The target is a NUDIX domain protein from Alphaproteobacteria.

Target sequence: MAQLYSAIDTRTSWFQNLLLLFRRPSRLQIAALCHRLRDGEREVLLVTTKSTHRWILPKGWPIMSLKAHHTAAVEAFEEAGVIGNAQKKPFASFQSHKGGEGGLQLRTEVLVFLVDVESTTSSFPDKDERDVRWLPIQEAMRLAGDPGLVKVLRKLENLPN

Starting binder sequence: MFKEIMKELATEENLLEFKAVLAEGDPKEARRVIKETFEKALEKHPELSEEEREEYKKQFDAFLDVVIKLNFGENQ

The predicted pose of the binder on its target:
């Protein structure tokens, strides 16, 4: 009875290719793209990694049974002191080519949610462990070290205000 | 027609949403969200009969069972 799926022809390459699109990545992190308008210019928030001082989005591993956009809001607070509302629909994703150990290149997919900022606080868990900067999008693109992050920032730049 | 409707599901926006719900670790919610998106895609095809709609829903349920098994294992 392993053939209960015979109602759909599972042997076709079309079907197999479609199934690959629905497989979650083995390494996936949730990131917050915090943005705001300041004097008519859109700014985004970047933080540094703790050890290599690279400019990235606040991000972390999925929290079991928590909605992914809520995880984004949690990471924005813990890493950057942002208090805000993450949009339910993901904004973008990209492959990160960093994070390998022992010289291996490990691919991590980063799923990005927009966060509408309500306020910021100077009292948060990672205070003093990371640099935190609000930047115009063009400056953020220049500081970003990951081509995938640059593409995400360009997508945001192209949205109407 | 079923194949075309399935291709219509593979928009960038939908695939991002499916990735999010699959990552959240709740197979019942993942099933619900993905099924709902399929049903919205069916609504864009008023030319389909009610019998065709029911047949396509059954085919999608079989596809969705495979998706859930791939992501969460057999007893999810």
């Amino acid at each position: 009875m392993a053939q209960l799926y015979s109602a759909i022809d599972t042997r076709t390459s079309w079907f197999q290719n479609l199934l690959l699109l629905f497989r979650r990545p083995s390494r996936l992190q949730i990131a917050a793209l915090c943005h705001r308008l300041r004097d008519g210019e859109r700014e985004v928030l970047l933080v540094t990694t703790k050890s290599t001082h690279r400019w990235i989005l606040p991000k972390g591993w999925p929290i079991m049974s928590l909605k992914a956009h809520h995880t984004a809001a949690v990471e924005a607070f813990e890493e950057a002191g942002v208090i805000g509302n993450a949009q339910k629909k993901p904004f973008a994703s990209f492959q990160s080519h960093k994070g390998g150990e022992g010289g291996l290149q490990l691919r991590t997919e980063v799923l990005v949610f927009l966060v509408d900022v309500e306020s910021t606080t100077s009292s948060f868990p990672d205070k003093d462990e990371r640099d935190v900067r609000w930047l115009p999008i063009q400056e953020a693109m220049r500081l970003a070290g990951d081509p995938g992050l640059v593409k995400v920032l360009r997508k945001l730049e192209n949205l109407p205000n | 027609m079923f194949k075309e409707i399935m291709k219509e599901l593979a928009t960038e926006e939908n695939l991002l949403e499916f990735k999010a719900v699959l990552a959240e670790g709740d197979p019942k919610e993942a099933r619900r969200v993905i099924k709902e998106t399929f049903e919205k895609a069916l609504e864009k095809h008023p030319e389909l009969s009610e019998e065709e709609r029911e047949e396509y829903k059954k085919q999608f349920d079989a596809f969705l069972d495979v998706v859930i098994k791939l992501n969460f294992g057999e007893n999810q």

Every structure and binding outcome described here came from computation rather than experimental measurement.

## Mutant 1: E29D

The first swap was E to D at position 29, in the binder's third helix, where E29 formed a salt bridge with target K67. Against the reference (the best design so far, here the starting binder), it was predicted to leave binding about unchanged. D29 kept the bridge, suggesting that a shorter acid could still reach the lysine. The reference kept E29.

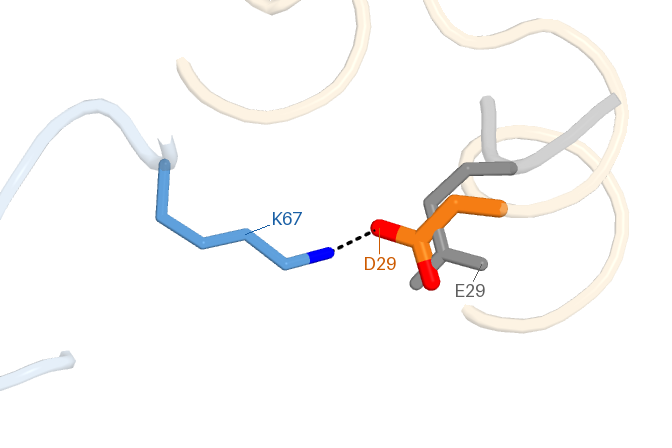
E to D at position 29 beside target K67, with the old side chain in gray, the new one in orange and target residues in blue. Only one of the repeated predictions is pictured each time, with dashes for its possible hydrogen bonds; the discussion ignores those that don't recur across predictions.

## Mutant 2: F2N

Near the binder's N-terminus, F2 rested against target W14 and was changed to N. Following this swap, the modelled complex showed improved binding. N2 made no lasting contact with the target, so the contacts did not explain the gain, although a small polar residue may suit a chain end better than a bulky ring. N2 was carried forward.

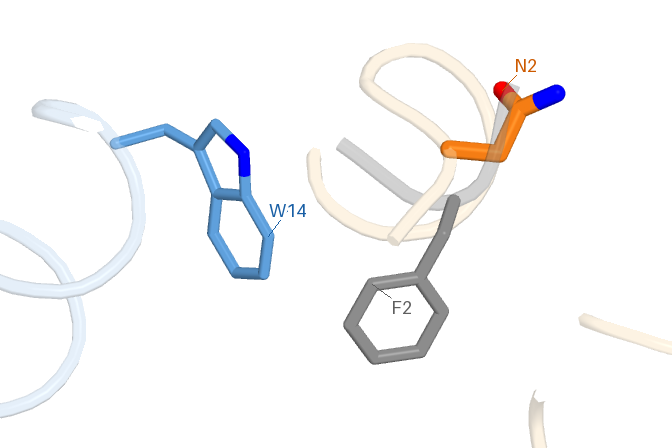
F to N at position 2, with target W14.

## Mutant 3: N75H

Next came N to H at position 75, in the binder's C-terminal tail, which had no stable hold on the target through this residue. The computed consequence was preserved binding. H75 was equally unengaged, and a new hydrogen bond elsewhere, from binder K19 to target S93, brought no evident benefit. The reference kept N75.

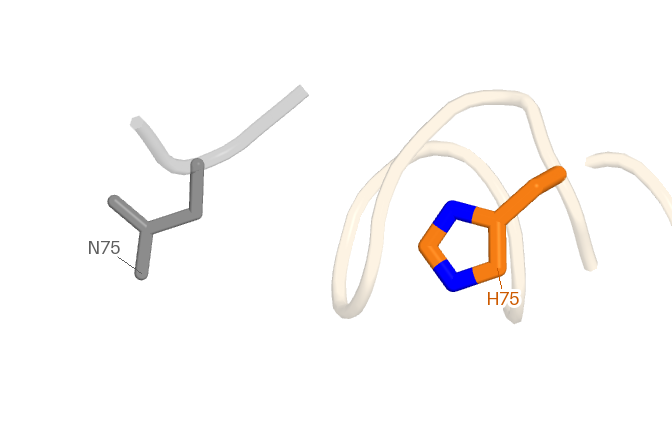
N to H at position 75, with the old binder overlaid on the new pose and no target residue near enough to draw.

## Mutant 4: F63Y

F63, in the binder's fourth helix, nestled among target F15, L18, L19 and F22. Against the reference, F to Y at position 63 was predicted to give a poorer binder. The mutant could not be placed reliably on the target. Tyrosine adds a hydroxyl that is costly to bury without a hydrogen-bond partner, a likely problem among these hydrophobic side chains. F63 stayed.

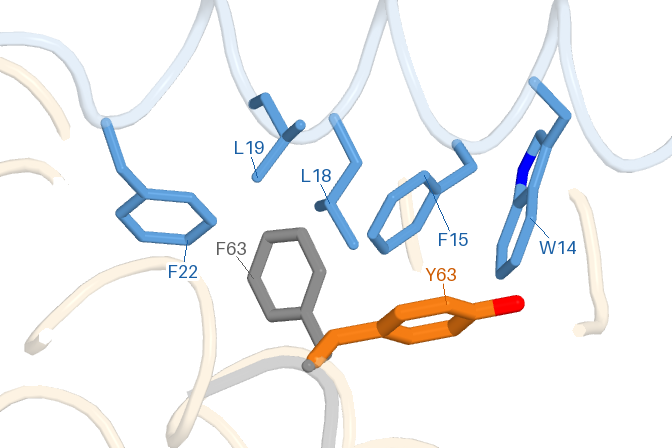
F to Y at position 63, with target W14, F15, L18, L19 and F22.

## Mutant 5: E24Q

E24, in the binder's second helix, lay against target K67 and A68 and hydrogen-bonded to the A68 backbone. Following a swap of E to Q at position 24, the complex showed impaired binding in the prediction, and its arrangement became uncertain. Glutamine has nearly the same shape but no charge, so the carboxylate probably mattered, as a strong hydrogen-bond acceptor beside a lysine. The swap was dropped.

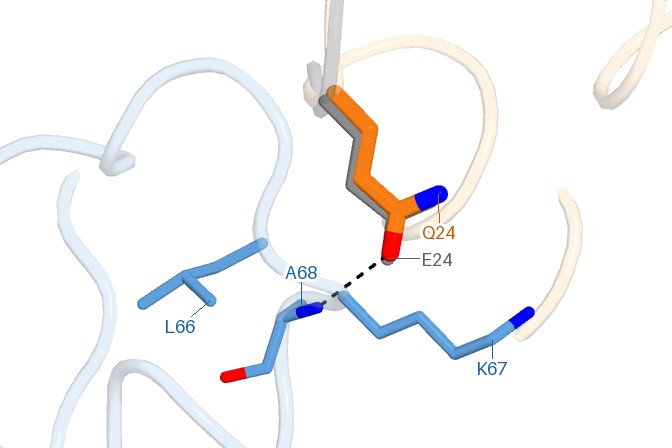
E to Q at position 24, with target L66, K67 and A68.

## Mutant 6: E24Y

The same glutamate, with its contacts to target K67 and A68, was then changed to Y. The predicted consequence was weakened binding. Y24 spread across target I30, P62, I63, L66, K67, A68 and T71, and binder K19 gained a hydrogen bond to target S93, but the bond to the A68 backbone disappeared. Broader contact apparently could not replace a well-placed acid, and E24 remained.

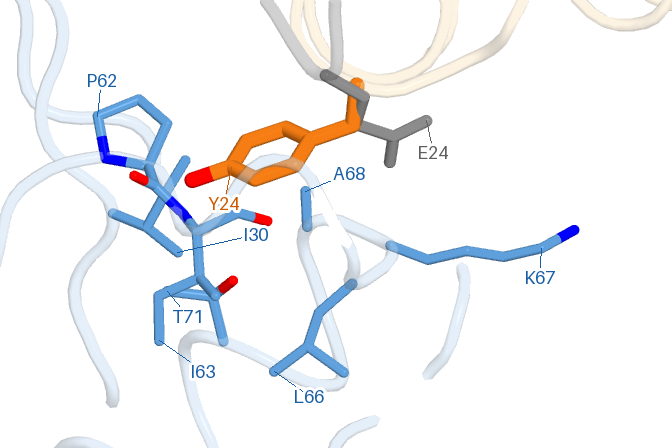
E to Y at position 24, with target I30, P62, I63, L66, K67, A68 and T71.

## Mutant 7: F18H

Binder F18, in the second helix, leaned on target F22. Against the reference, H at position 18 was expected to make a poorer binder. No dependable bound structure emerged. Histidine keeps a ring, but a smaller and more polar one, which probably made a worse neighbour for the target's phenylalanine. The swap was discarded.

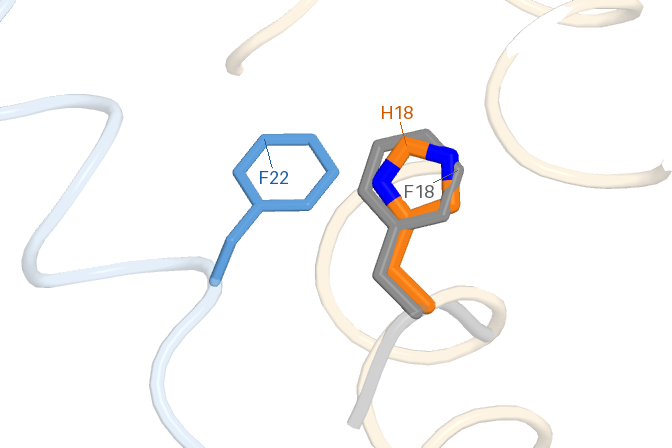
F to H at position 18, with target F22.

## Mutant 8: F18M

This mutant changed F to M at position 18, again at the contact with target F22. Following the swap, the modelled complex showed impaired binding, and the binder's placement was doubtful. Methionine is hydrophobic but flexible and not aromatic. Together with the histidine result, this suggested a need for a large, rigid, nonpolar ring. F18 was retained.

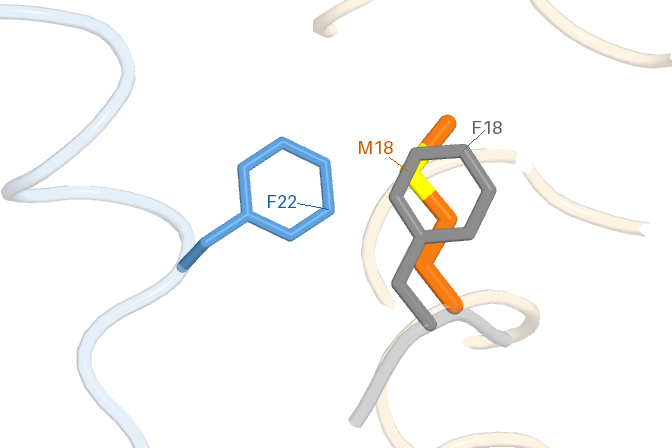
F to M at position 18, with target F22.

## Mutant 9: K19I

K19, in the binder's second helix, lay along target E109 and formed a salt bridge with it. The computed consequence of K to I at position 19 was preserved binding. I19 gave up the bridge and touched target L28, while binder V66 lost contact with target Y5. Hydrophobic contact may have compensated for the missing charge pair. The reference kept K19.

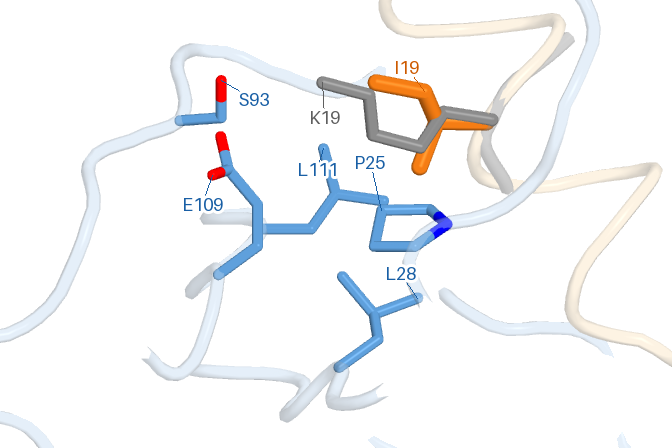
K to I at position 19, with target P25, L28, S93, E109 and L111.

## Mutant 10: M6L

In the binder's first helix, M6 touched target L18. Against the reference, M to L at position 6 was predicted to leave an essentially unchanged binder. L6 met target W14 instead, and salt bridges appeared from binder E12 to target K155 and from binder E24 to target K67. One hydrophobic contact seemed to substitute for another, with no net gain from the bridges. M6 stayed.

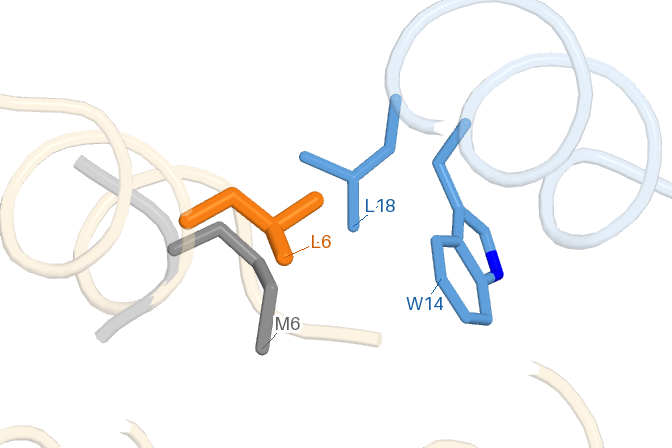
M to L at position 6, with target W14 and L18.

## Mutant 11: E24K

E to K at position 24 reversed the charge of the residue that met target K67 and the A68 backbone. Following this swap, the computed complex showed impaired binding and had no trustworthy geometry. Lysine cannot accept a hydrogen bond through its charged side chain and would be expected to repel target K67. As with Q and Y, losing the acid seemed the common cause, and E24 was kept.

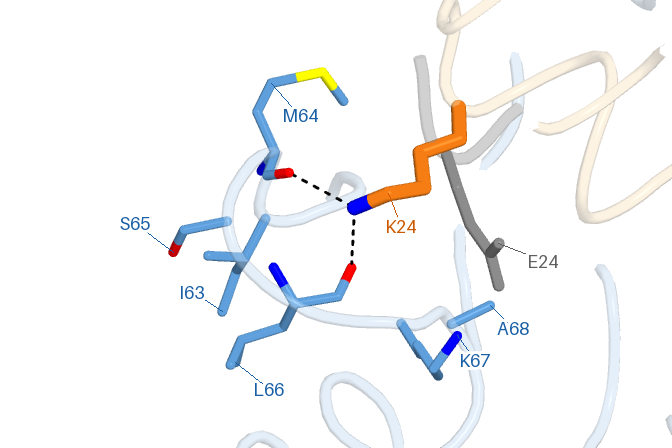
E to K at position 24, with target I63, M64, S65, L66, K67 and A68.

## Mutant 12: E17K

Binder E17, in the second helix, only grazed target P90. The predicted consequence of E to K at position 17 was weakened binding, with the binder's position left uncertain. So slight a contact did not explain the loss. An unfavourable positive charge near target K89 was one possibility, though no contact confirmed it. The swap was not adopted.

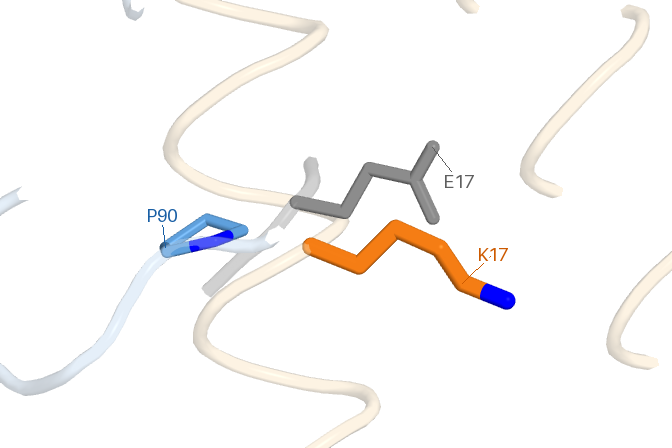
E to K at position 17, with target P90.

## Mutant 13: K19Q

Binder K19, the salt-bridge partner of target E109, was next changed to Q. Against the reference, this swap was predicted to give a much poorer binder, for which no convincing complex was found. Lost charge alone could not account for this, since isoleucine had been tolerated. Glutamine probably offered neither lysine's charge pairing nor isoleucine's hydrophobic fit against target L28. K19 remained.

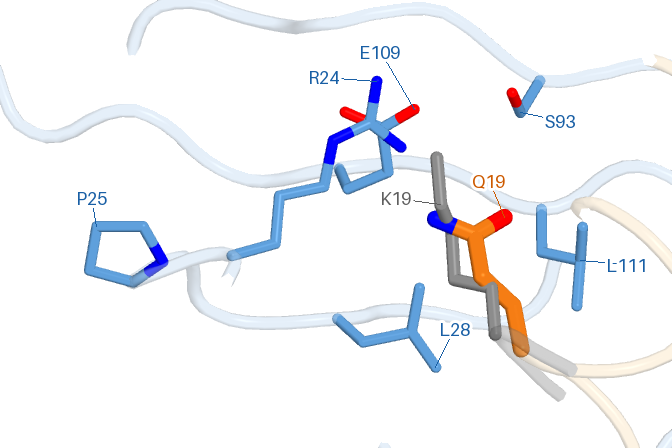
K to Q at position 19, with target R24, P25, L28, S93, E109 and L111.

## Mutant 14: N71F

N71, in the binder's fourth helix, hydrogen-bonded to the backbone of target F22 and R24, and its own backbone also bonded to R24. Following N to F at position 71, the model showed impaired binding and no well-defined placement. A phenyl ring cannot replace an amide's hydrogen bonds, so it likely left the target's backbone groups without partners. The reference kept N71.

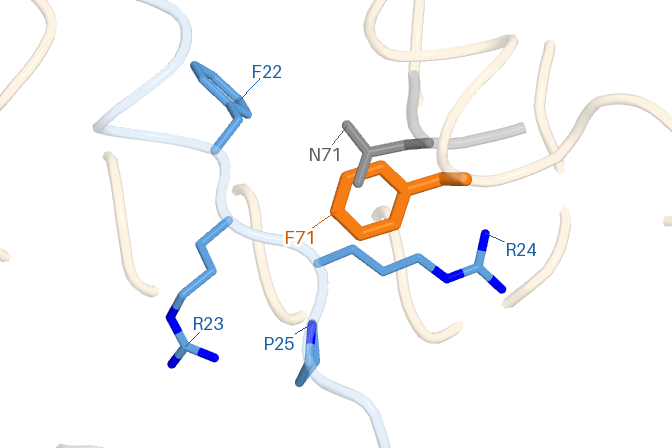
N to F at position 71, with target F22, R23, R24 and P25.

## Mutant 15: L70M

Binder L70, also in the fourth helix, sat against target L19. The computed consequence of L to M at position 70 was strengthened binding. M70 kept that contact and extended to target F22 and R23. Binder F72 also met target R24, while binder V66 lost target Y5. The longer, unbranched side chain probably followed the target's surface more closely. M70 joined N2 in the reference.

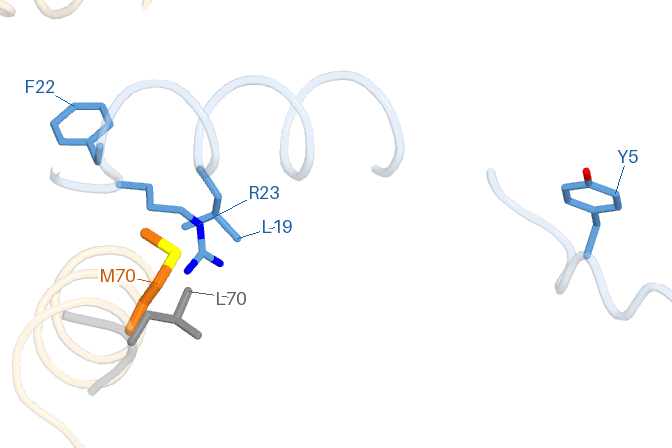
L to M at position 70, with target Y5, L19, F22 and R23.

## Mutant 16: N2F

N to F at position 2 restored the original residue where the asparagine had no persistent target contact. Against the reference, this was predicted to leave a poorer binder. F2 regained target W14, but binder M1 lost its contact with W14, and binder L9 lost target F22. The ring may have displaced more useful contacts, consistent with the earlier result at this position. N2 was retained.

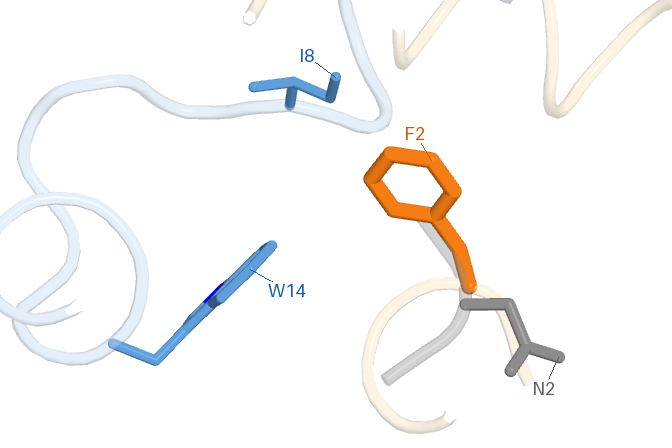
N to F at position 2, with target I8 and W14.

## Mutant 17: A10V

A10, in the loop after the binder's first helix, just brushed target L21. Following A to V at position 10, the modelled complex showed improved binding. V10 pressed against both L21 and F22 of the target. Its added methyl groups probably filled space that alanine had left open beside these hydrophobic residues. V10 was carried forward alongside N2 and M70.

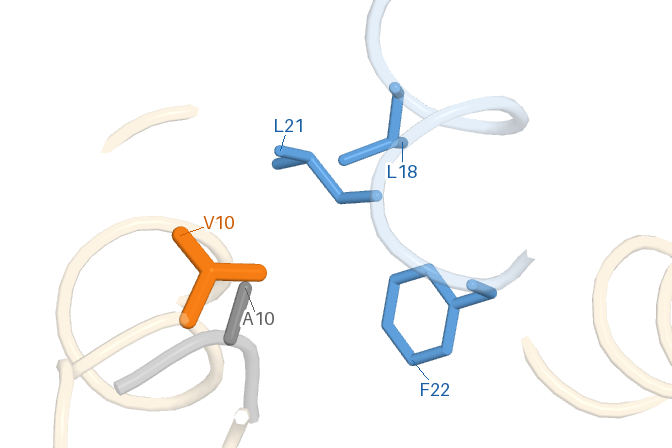
A to V at position 10, with target L18, L21 and F22.

## Mutant 18: V66E

V66, in the binder's fourth helix, contacted target L19. The predicted consequence of V to E at position 66 was preserved binding. E66 reached target T10, F15 and L19. Binder V67 gained target L19 and binder M70 gained target F22, while binder K3 lost target W14. The position may lie near enough to the rim for the acid to stay solvated while its carbon chain makes contact. V66 stayed.

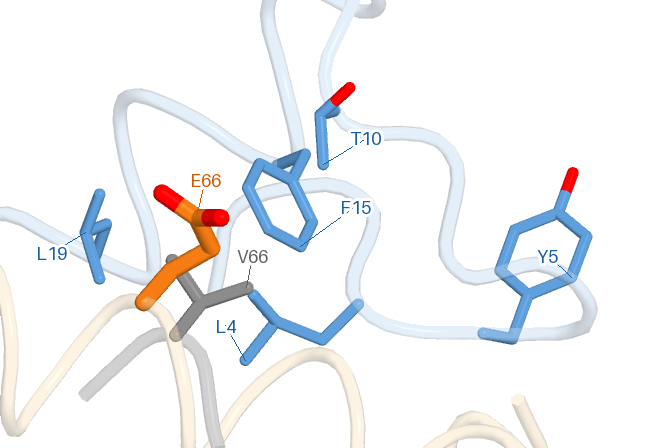
V to E at position 66, with target L4, Y5, T10, F15 and L19.

## Mutant 19: A62G

Binder A62, in the fourth helix, had no consistent contact with the target. Against the reference, A to G at position 62 was predicted to leave binding about the same. G62 likewise stayed clear, though binder M70 picked up target F22. The alanine's methyl group apparently contributed little to the interface. The reference kept A62.

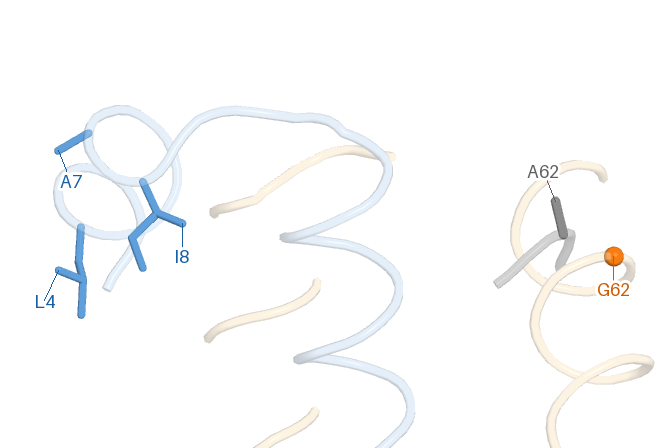
A to G at position 62, with target L4, A7 and I8.

## The final design and what the target favours

The best design combined F to N at position 2, A to V at position 10 and L to M at position 70. It was predicted to bind far better than the starting binder, and its interface was modelled with confidence.

Final binder sequence: MNKEIMKELVTEENLLEFKAVLAEGDPKEARRVIKETFEKALEKHPELSEEEREEYKKQFDAFLDVVIKMNFGENQ

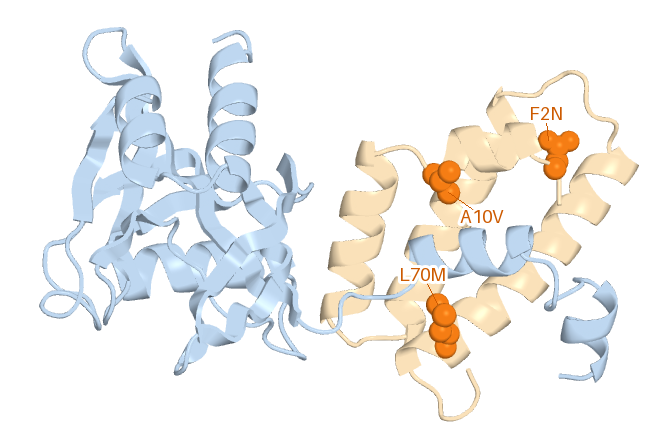
The final complex, with the target in pale blue, the binder in pale orange and the side chains that differ from the start as orange spheres.

The predictions favoured close hydrophobic coverage of the target's helical patch of W14, F15, L18, L19, L21 and F22. Target F22 was the hub, surrounded by binder L9, V10, F18, L22, I34, F63 and V67. Phenylalanine was preferred at binder positions 18 and 63, and the gains around this patch came from modest changes, a small branched residue at 10 and a flexible methionine at 70. At position 2, a small polar residue was favoured over an aromatic one.

Around that core, the models favoured specific polar partners: glutamate at binder position 24 for target K67 and the A68 backbone, and asparagine at 71 for the backbone of target F22 and R24. Binder position 19 accepted either lysine, pairing with target E109, or isoleucine, against target L28. Either acid served at 29, and positions 6, 62, 66 and 75 tolerated the swaps tried.

The predictions argued against adding polarity at binder positions 18 and 63, giving up the ring at 18, placing glutamine at 19, replacing the acids at 17 or 24 with lysine, and trading the hydrogen bonds at 24 or 71 for aromatic bulk. Touching more of the target did not by itself improve predicted binding.